# Mutating a minibinder against ribosomal protein bS6

The target is bacterial small ribosomal subunit protein bS6: MRYYETMMILKSSLDHEGTEGVITNFKGLIQKLGGKVIDEERWGRRKLAYPIKHQESGIYAILYFTGEGDLVKELDRVMKITDEVTRYRIVKRDDLLKKSLMRGE

The starting minibinder has 80 residues: NQEEIEEKIVQKFIKELLFMIMELKQVNEEMLRESVKEFAEKARKFTPSMRRRVIEILESILEEGDELLKRVLEEVRKMQ

Folding the sequences together gives this model.
């Protein structure tokens, strides 16, 4: 079992329903690939330090999940081709295993 | 509990740093230097234990090409 987080900056043009849909789709994908969604963090709409594809802001979110190594490869592939995702980074969080701490407290 | 508070502060620092990398699409030396200065100044105010935790996490997540993370890691190491 490995701990991961996927950090994402979504298109600022998304409304609430669009944002929920994108995040729900990624949660569903993680589960379909044999992972488990542990938690999520919503940082909301924030101004970018540097514009990306003519966008001056983005919607910031993090999903925390566990799973096997092949999950990450497929998640990375899907996020890379998802138009609503301006930027993303999937981070292996072995440090969270050592502390037995998850986002939430 | 002090340890839990410190861990949350460290984790927030790491997440802010990772989002900054995602925002900096390409290396702009001036923005990079300012970002390193900002994160280094914040880390300087941490306890030695918190800085050790920052180093541990950055070493675990650092990837090839992560210039901001690499420079922040170098600065925090100097504080020890």
């Amino acid at each position: 079992m490995r701990y991961y987080e996927t950090m994402m900056i979504l298109k600022s043009s998304l409304d609430h329903e669009g944002t929920e849909g994108v995040i729900t789709n990624f949660k569903g994908l993680i589960q379909k690939l044999g992972g488990k969604v542990i938690d999520e963090e919503r940082w909301g709409r924030r101004k970018l330090a540097y514009p990306i594809k003519h966008q001056e802001s983005g919607i910031y979110a993090i999903l925390y999940f566990t799973g096997e190594g092949d999950l990450v490869k497929e998640l990375d592939r899907v996020m890379k081709i998802t138009d609503e995702v301006t930027r993303y980074r999937i981070v292996k969080r072995d440090d969270l295993l050592k502390k037995s701490l998850m986002r939430g407290e | 509990n002090q340890e839990e508070i410190e861990e949350k502060i460290v984790q927030k620092f790491i997440k802010e740093l990772l989002f900054m990398i995602m925002e900096l699409k390409q290396v702009n030396e001036e923005m990079l230097r300012e970002s390193v200065k900002e994160f280094a100044e914040k880390a300087r105010k941490f306890t030695p234990s918190m800085r050790r935790r920052v180093i541990e996490i950055l070493e675990s997540i650092l990837e090839e090409g992560d210039e901001l993370l690499k420079r922040v890691l170098e600065e925090v190491r100097k504080m020890q």

The binder's first helix lies across a target β-sheet bearing M7, I9, W43, Y60 and I62, flanked by R87, R89 and a loop containing A49 and Y50. Its third helix reaches target V91 and D95.

Every structure and outcome here comes from prediction, not from the lab. Each design is compared with the template, the best sequence so far, and its mutations are kept only if it improves on it.

## K12R and E63R

Binder K12 has no stable contact, and E63 only grazes target R89. With both mutated to arginine, predicted affinity improves, making this the template. R12 lies against target W43, while R63 leans on target R89 and hydrogen-bonds to the I90 backbone. These contacts may outweigh placing both arginines near positive charges.

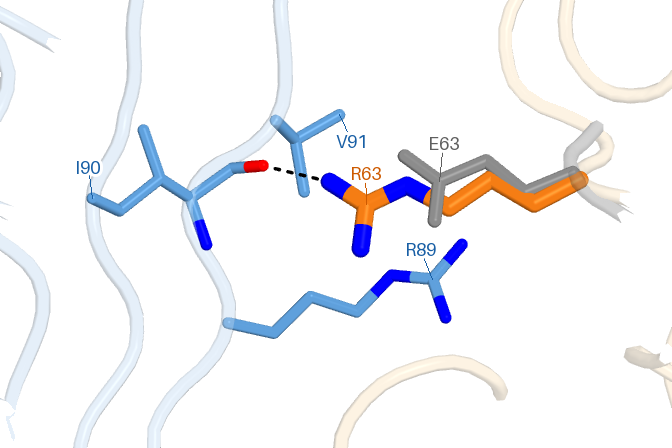
E63R beside target R89, I90 and V91, with the old side chain gray, the new one orange and target residues blue. Dashes in these pictures mark polar contacts in a single prediction; some don't hold up in repeat predictions, and the text doesn't count them.

## K25Q and I61V

Binder K25 rests against the like-charged target R87, and I61 touches target V91. The mutated sequence is predicted to bind about as tightly as the template. Q25 nearly loses R87, while V61 retains V91 and adds a backbone hydrogen bond to R89. Small gains and losses may cancel.

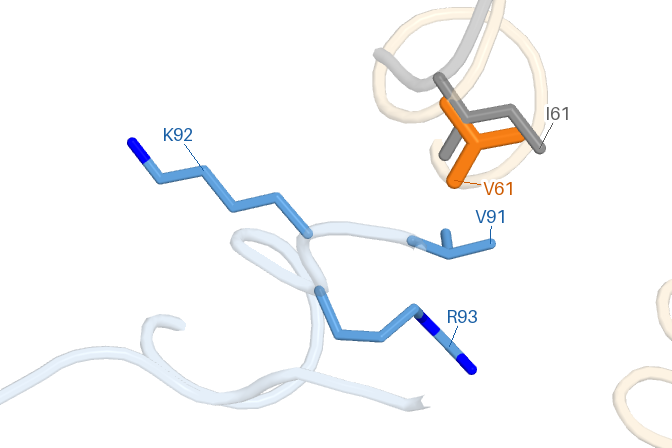
I61V with target V91, K92 and R93.

## L18F, F19M and R53G

Binder L18 touches target M7 and R89, F19 covers M7, I9, W43, Y60 and I62, and R53 pairs with D95. Were the binder to take these mutations, a large loss of binding would be expected. F18 shifts toward target E5 and V91, M19 misses I9 and I62, and G53 contacts nothing. Poorer hydrophobic coverage and the missing salt bridge could both contribute.

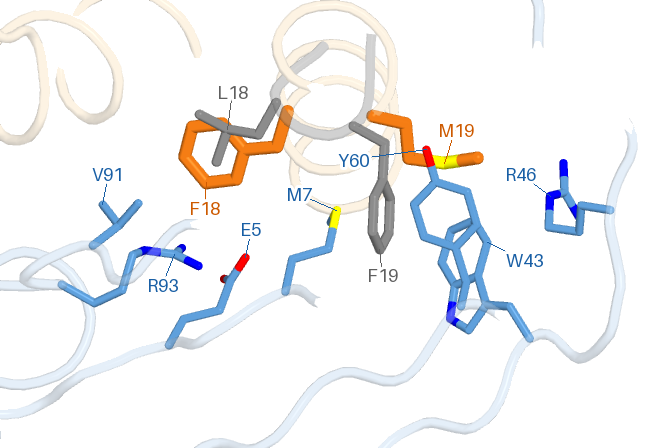
F19M and L18F with target M7, W43, Y60 and V91.

## Q11Y and M22W

Binder Q11 hydrogen-bonds to target R93, while M22 nestles between target residues 7–9 and 87–89. Assuming both mutations, the modelled complex is far less stable. No reliable binding arrangement emerges. Tryptophan may be too bulky for the methionine's niche, though Q11Y could also be responsible.

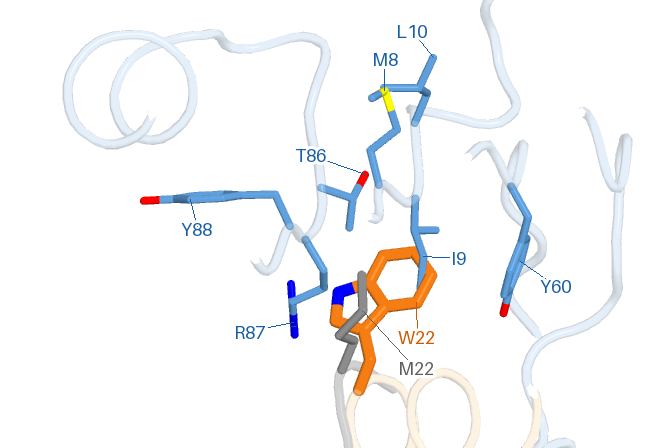
M22W laid onto the template's pose, near target M8, I9, R87 and Y88.

## E23S, L24F and D66S

Binder E23 hydrogen-bonds to target Y60 and the A49 backbone, L24 touches Y50, and D66 pairs with R89. This variant's predicted binding is much weaker than the template's. F24 keeps Y50, but S23 moves to target Q55 and E56, and S66 loses contact. Serine is probably too short, and lacks the charge, to replace either acid.

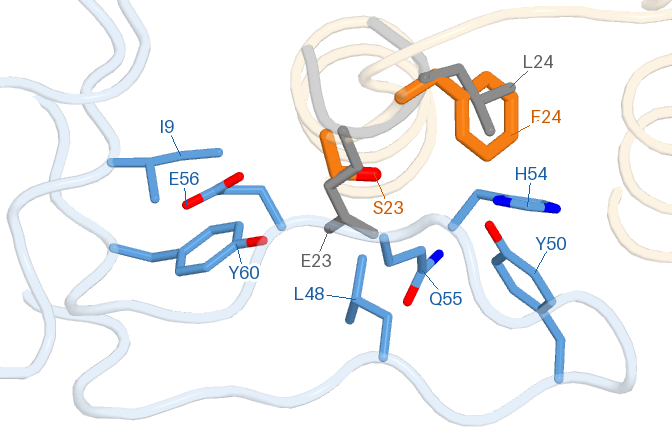
E23S and L24F with target Y50, Q55, E56 and Y60.

## E7P, R12T and R63Y

Binder E7 touches target K99, R12 touches W43, and R63 engages R89 and I90. After mutation, predicted affinity worsens sharply. P7 and T12 make no lasting contacts, and Y63 only brushes R89. Beyond these losses, proline may disrupt the first helix.

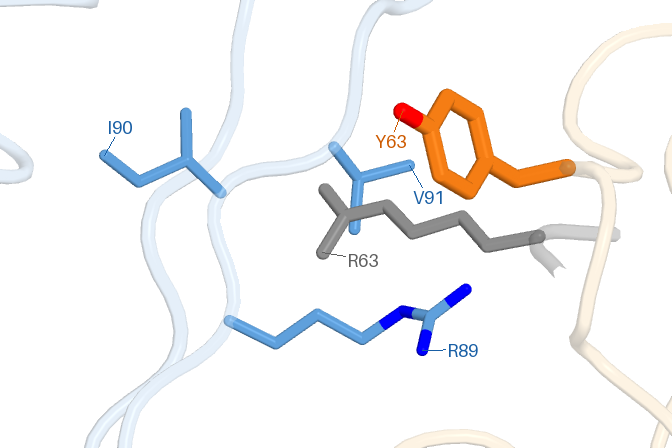
R63Y with target R89, I90 and V91.

## Q11E and D66Y

Binder Q11 supplies a hydrogen bond to target R93, and D66 a salt bridge to R89. The sequence containing these mutations is predicted to bind far more loosely. Its placement is too uncertain to read contacts, but tyrosine cannot preserve the salt bridge, and E11 might be repelled by target D95.

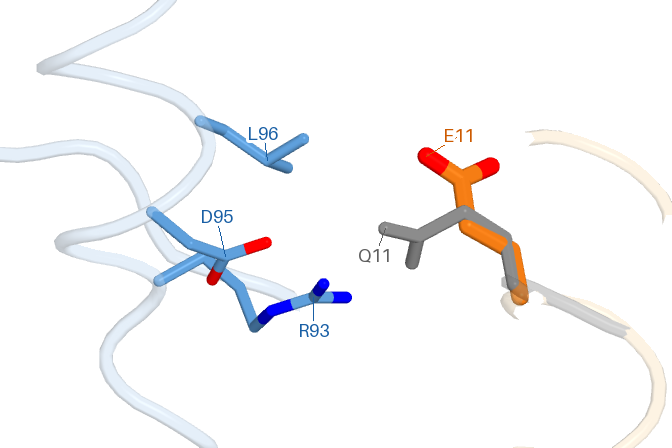
Q11E laid onto the template's pose, near target R93, D95 and L96.

## K8A, M20R and V27A

Binder K8 and V27 have no persistent contacts, and M20 touches target A49. Making all three mutations is expected to improve binding, so this becomes the template. R20 still touches A49, and neither alanine engages the target. The contacts do not explain the gain.

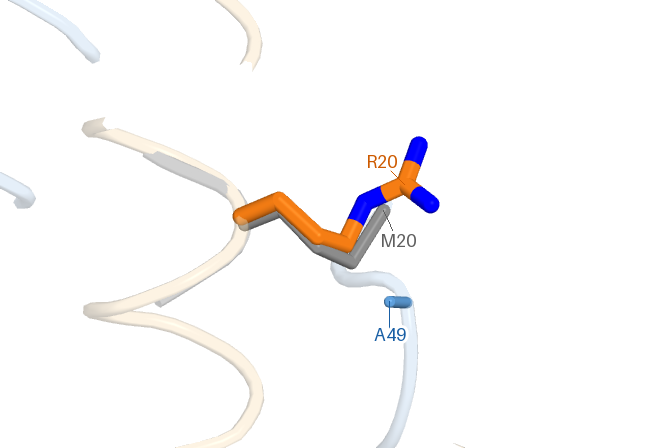
M20R beside target A49.

## K25E and Q26G

Binder K25 lies against target R87, while Q26 has no regular partner. With both mutations, the complex is predicted to be about as stable as before. E25 gains a salt bridge to R87 and a backbone hydrogen bond to target Y50, which G26 skims. Binder E23, however, loses its bond to the A49 backbone, perhaps offsetting those gains.

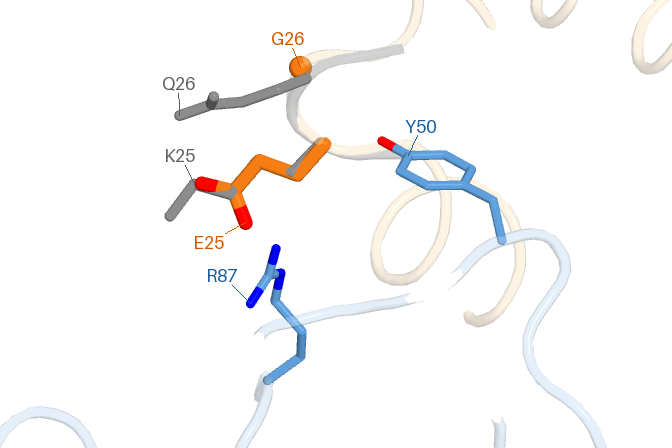
K25E and Q26G with target Y50 and R87.

## N28P and I61V

Binder N28 has no stable contact, and I61 meets target V91. This variant's computed binding is stronger, and it becomes the template. P28 and binder A27 now rest on target Y50, while V61 again forms a backbone hydrogen bond to R89. Proline may stiffen the loop against the aromatic ring. Since I61V brought no gain alongside K25Q, N28P is the likelier contributor, though it is not tested alone.

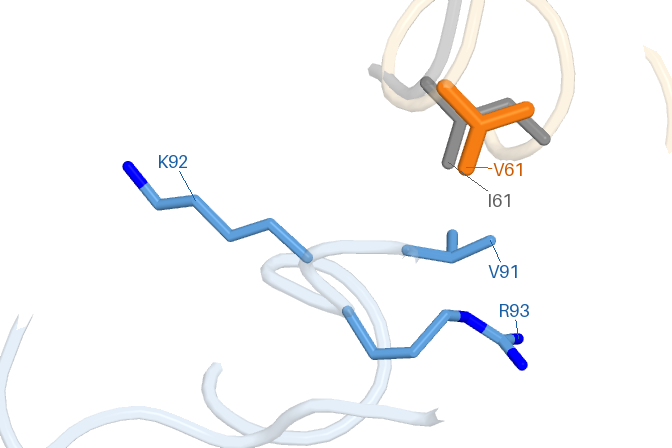
I61V with target V91, K92 and R93.

## R12Y, F19L and Q26M

Binder R12 touches target W43, F19 covers the hydrophobic patch, and Q26 grazes target Y50 and R87. With these mutations, predicted affinity falls steeply. The binder adopts a different pose: Y12 and L19 lose contact, and M26 takes over much of the niche that binder M22 filled. Losing the aromatic ring at 19 may let the helix slip.

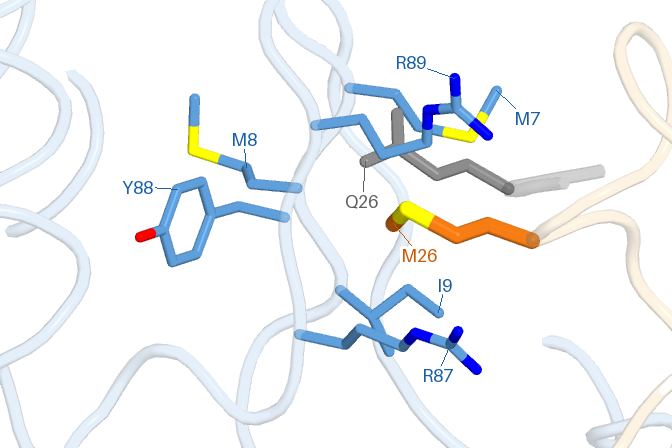
Q26M with target M7, I9, R87 and R89, the old binder laid onto the new pose.

## R12L and R63E

Binder R12 touches target W43 and R63 touches R89, each near a positive charge. The mutated sequence is predicted to bind with roughly unchanged tightness. L12 keeps W43, while E63 trades the I90 hydrogen bond for a salt bridge to R89. Arginine therefore seems dispensable at both positions if the replacements maintain contact.

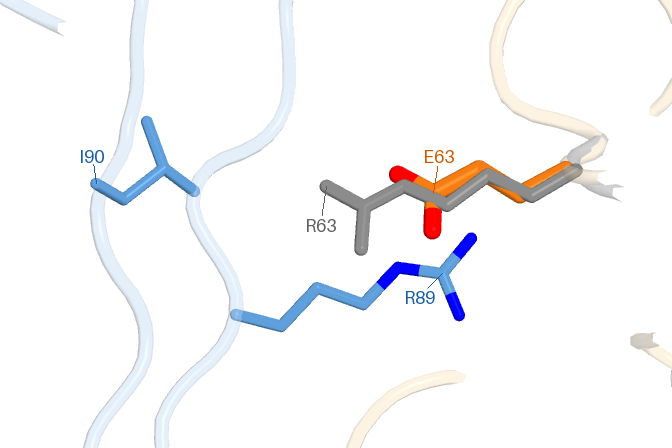
R63E with target R89 and I90.

## P28D and R63K

Binder P28 rests on target Y50, and R63 contacts R89 and I90. Were both mutated, a loss of binding would be predicted. K63 reproduces the arginine's contacts, whereas D28 leaves Y50. That points to the lost proline as the likelier cause.

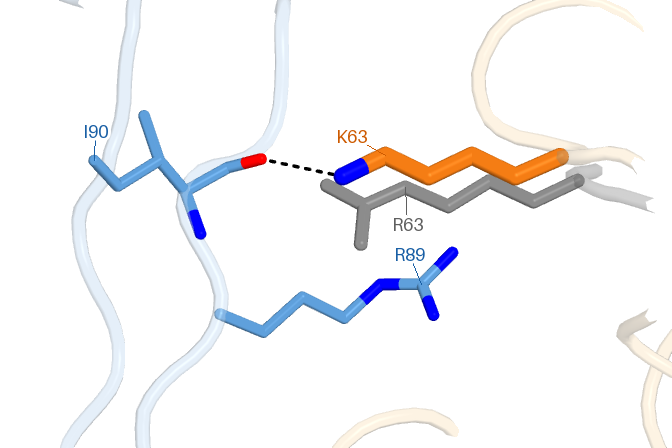
R63K with target R89 and I90.

## E16Q, F19Q and K25H

Binder E16 touches target W43, F19 spans the hydrophobic patch, and K25 brushes target R87. Given these mutations, the modelled complex is much less stable. H25 hydrogen-bonds to R87, but Q16 disengages and Q19 retains only M7 and W43. A polar amide is probably a poor cover for this greasy surface.

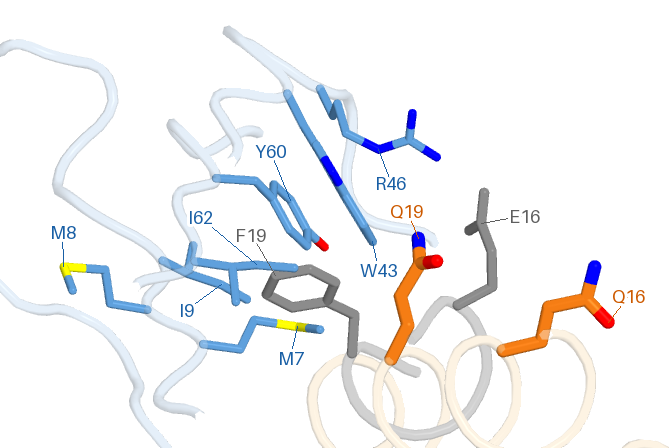
F19Q and E16Q with target M7, I9, W43, Y60 and I62.

## K15Y, R20W and E23R

Binder K15 lies along target M7, W43 and I62 and hydrogen-bonds to Y64. Binder R20 skims target A49, and E23 bonds to A49 and Y60. This variant's predicted binding is far weaker. It has no dependable placement, so the cause is uncertain, but added bulk and the charge reversal at 23 could disrupt both hydrogen-bonding sites.

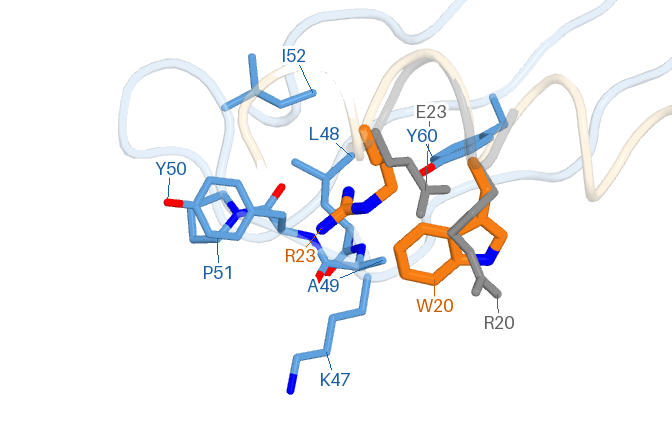
E23R and R20W laid onto the template's pose, near target L48, A49, Y50 and Y60.

## R12F and K15W

Binder R12 and K15 both touch target W43, and K15 also bonds to Y64. With aromatics at both positions, predicted affinity worsens. F12 keeps W43, while W15 hydrogen-bonds to target E5 instead of Y64. Binder M22 also loses its backbone bond to R87, suggesting that the larger rings nudge the helix.

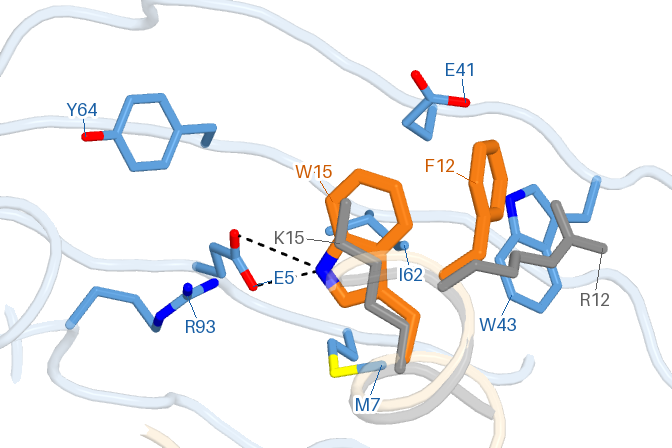
K15W and R12F with target E5, M7, W43, I62 and Y64.

## Q26L and P28Q

Binder Q26 lightly touches target Y50 and R87, and P28 sits against Y50. The sequence containing both mutations is predicted to bind much more loosely. The model cannot place it with confidence. Removing proline may loosen the loop, although Q26L could share responsibility.

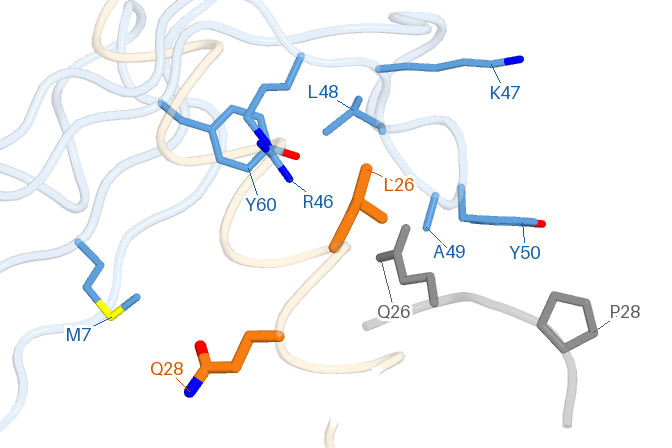
Q26L and P28Q laid onto the template's pose, near target L48, A49 and Y50.

## The resulting design

The best design carries K8A, K12R, M20R, V27A, N28P, I61V and E63R: NQEEIEEAIVQRFIKELLFRIMELKQAPEEMLRESVKEFAEKARKFTPSMRRRVIEILESVLREGDELLKRVLEEVRKMQ

Its interface is modelled with confidence, and its predicted binding is far stronger than the starting binder's.

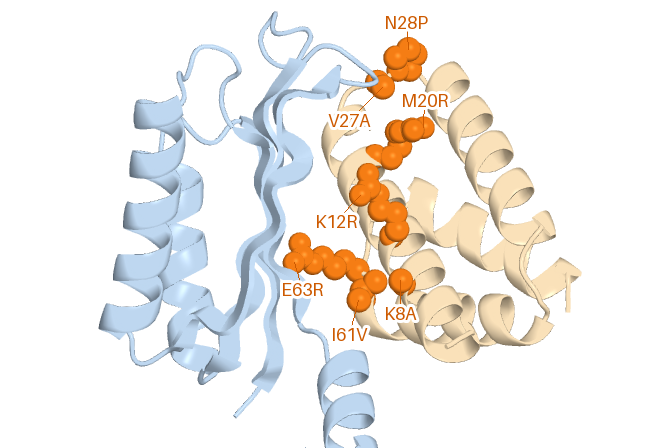
The final complex, with the target pale blue, the binder pale orange and the mutated side chains as orange spheres.

## What bS6 wants from a binder

The predictions favor a helix that covers the target's hydrophobic sheet with F19, backed by L18 and a slender M22 between the strands. Around this core, they favor binder K15 reaching target Y64, E23 bonding to Y60 and the A49 backbone, Q11 meeting R93, and salt bridges from R53 to D95 and D66 to R89. Proline at binder position 28 suits target Y50.

Binder positions 12, 25, 61 and 63 appear more tolerant, and an extra salt bridge does not guarantee a predicted gain. The predictions argue against losing the aromatic ring at 19, adding bulky rings at 15 or 22, shortening or reversing the acid at 23, and replacing P28 with a polar residue. Because every design combines mutations, these preferences for individual positions remain inferences.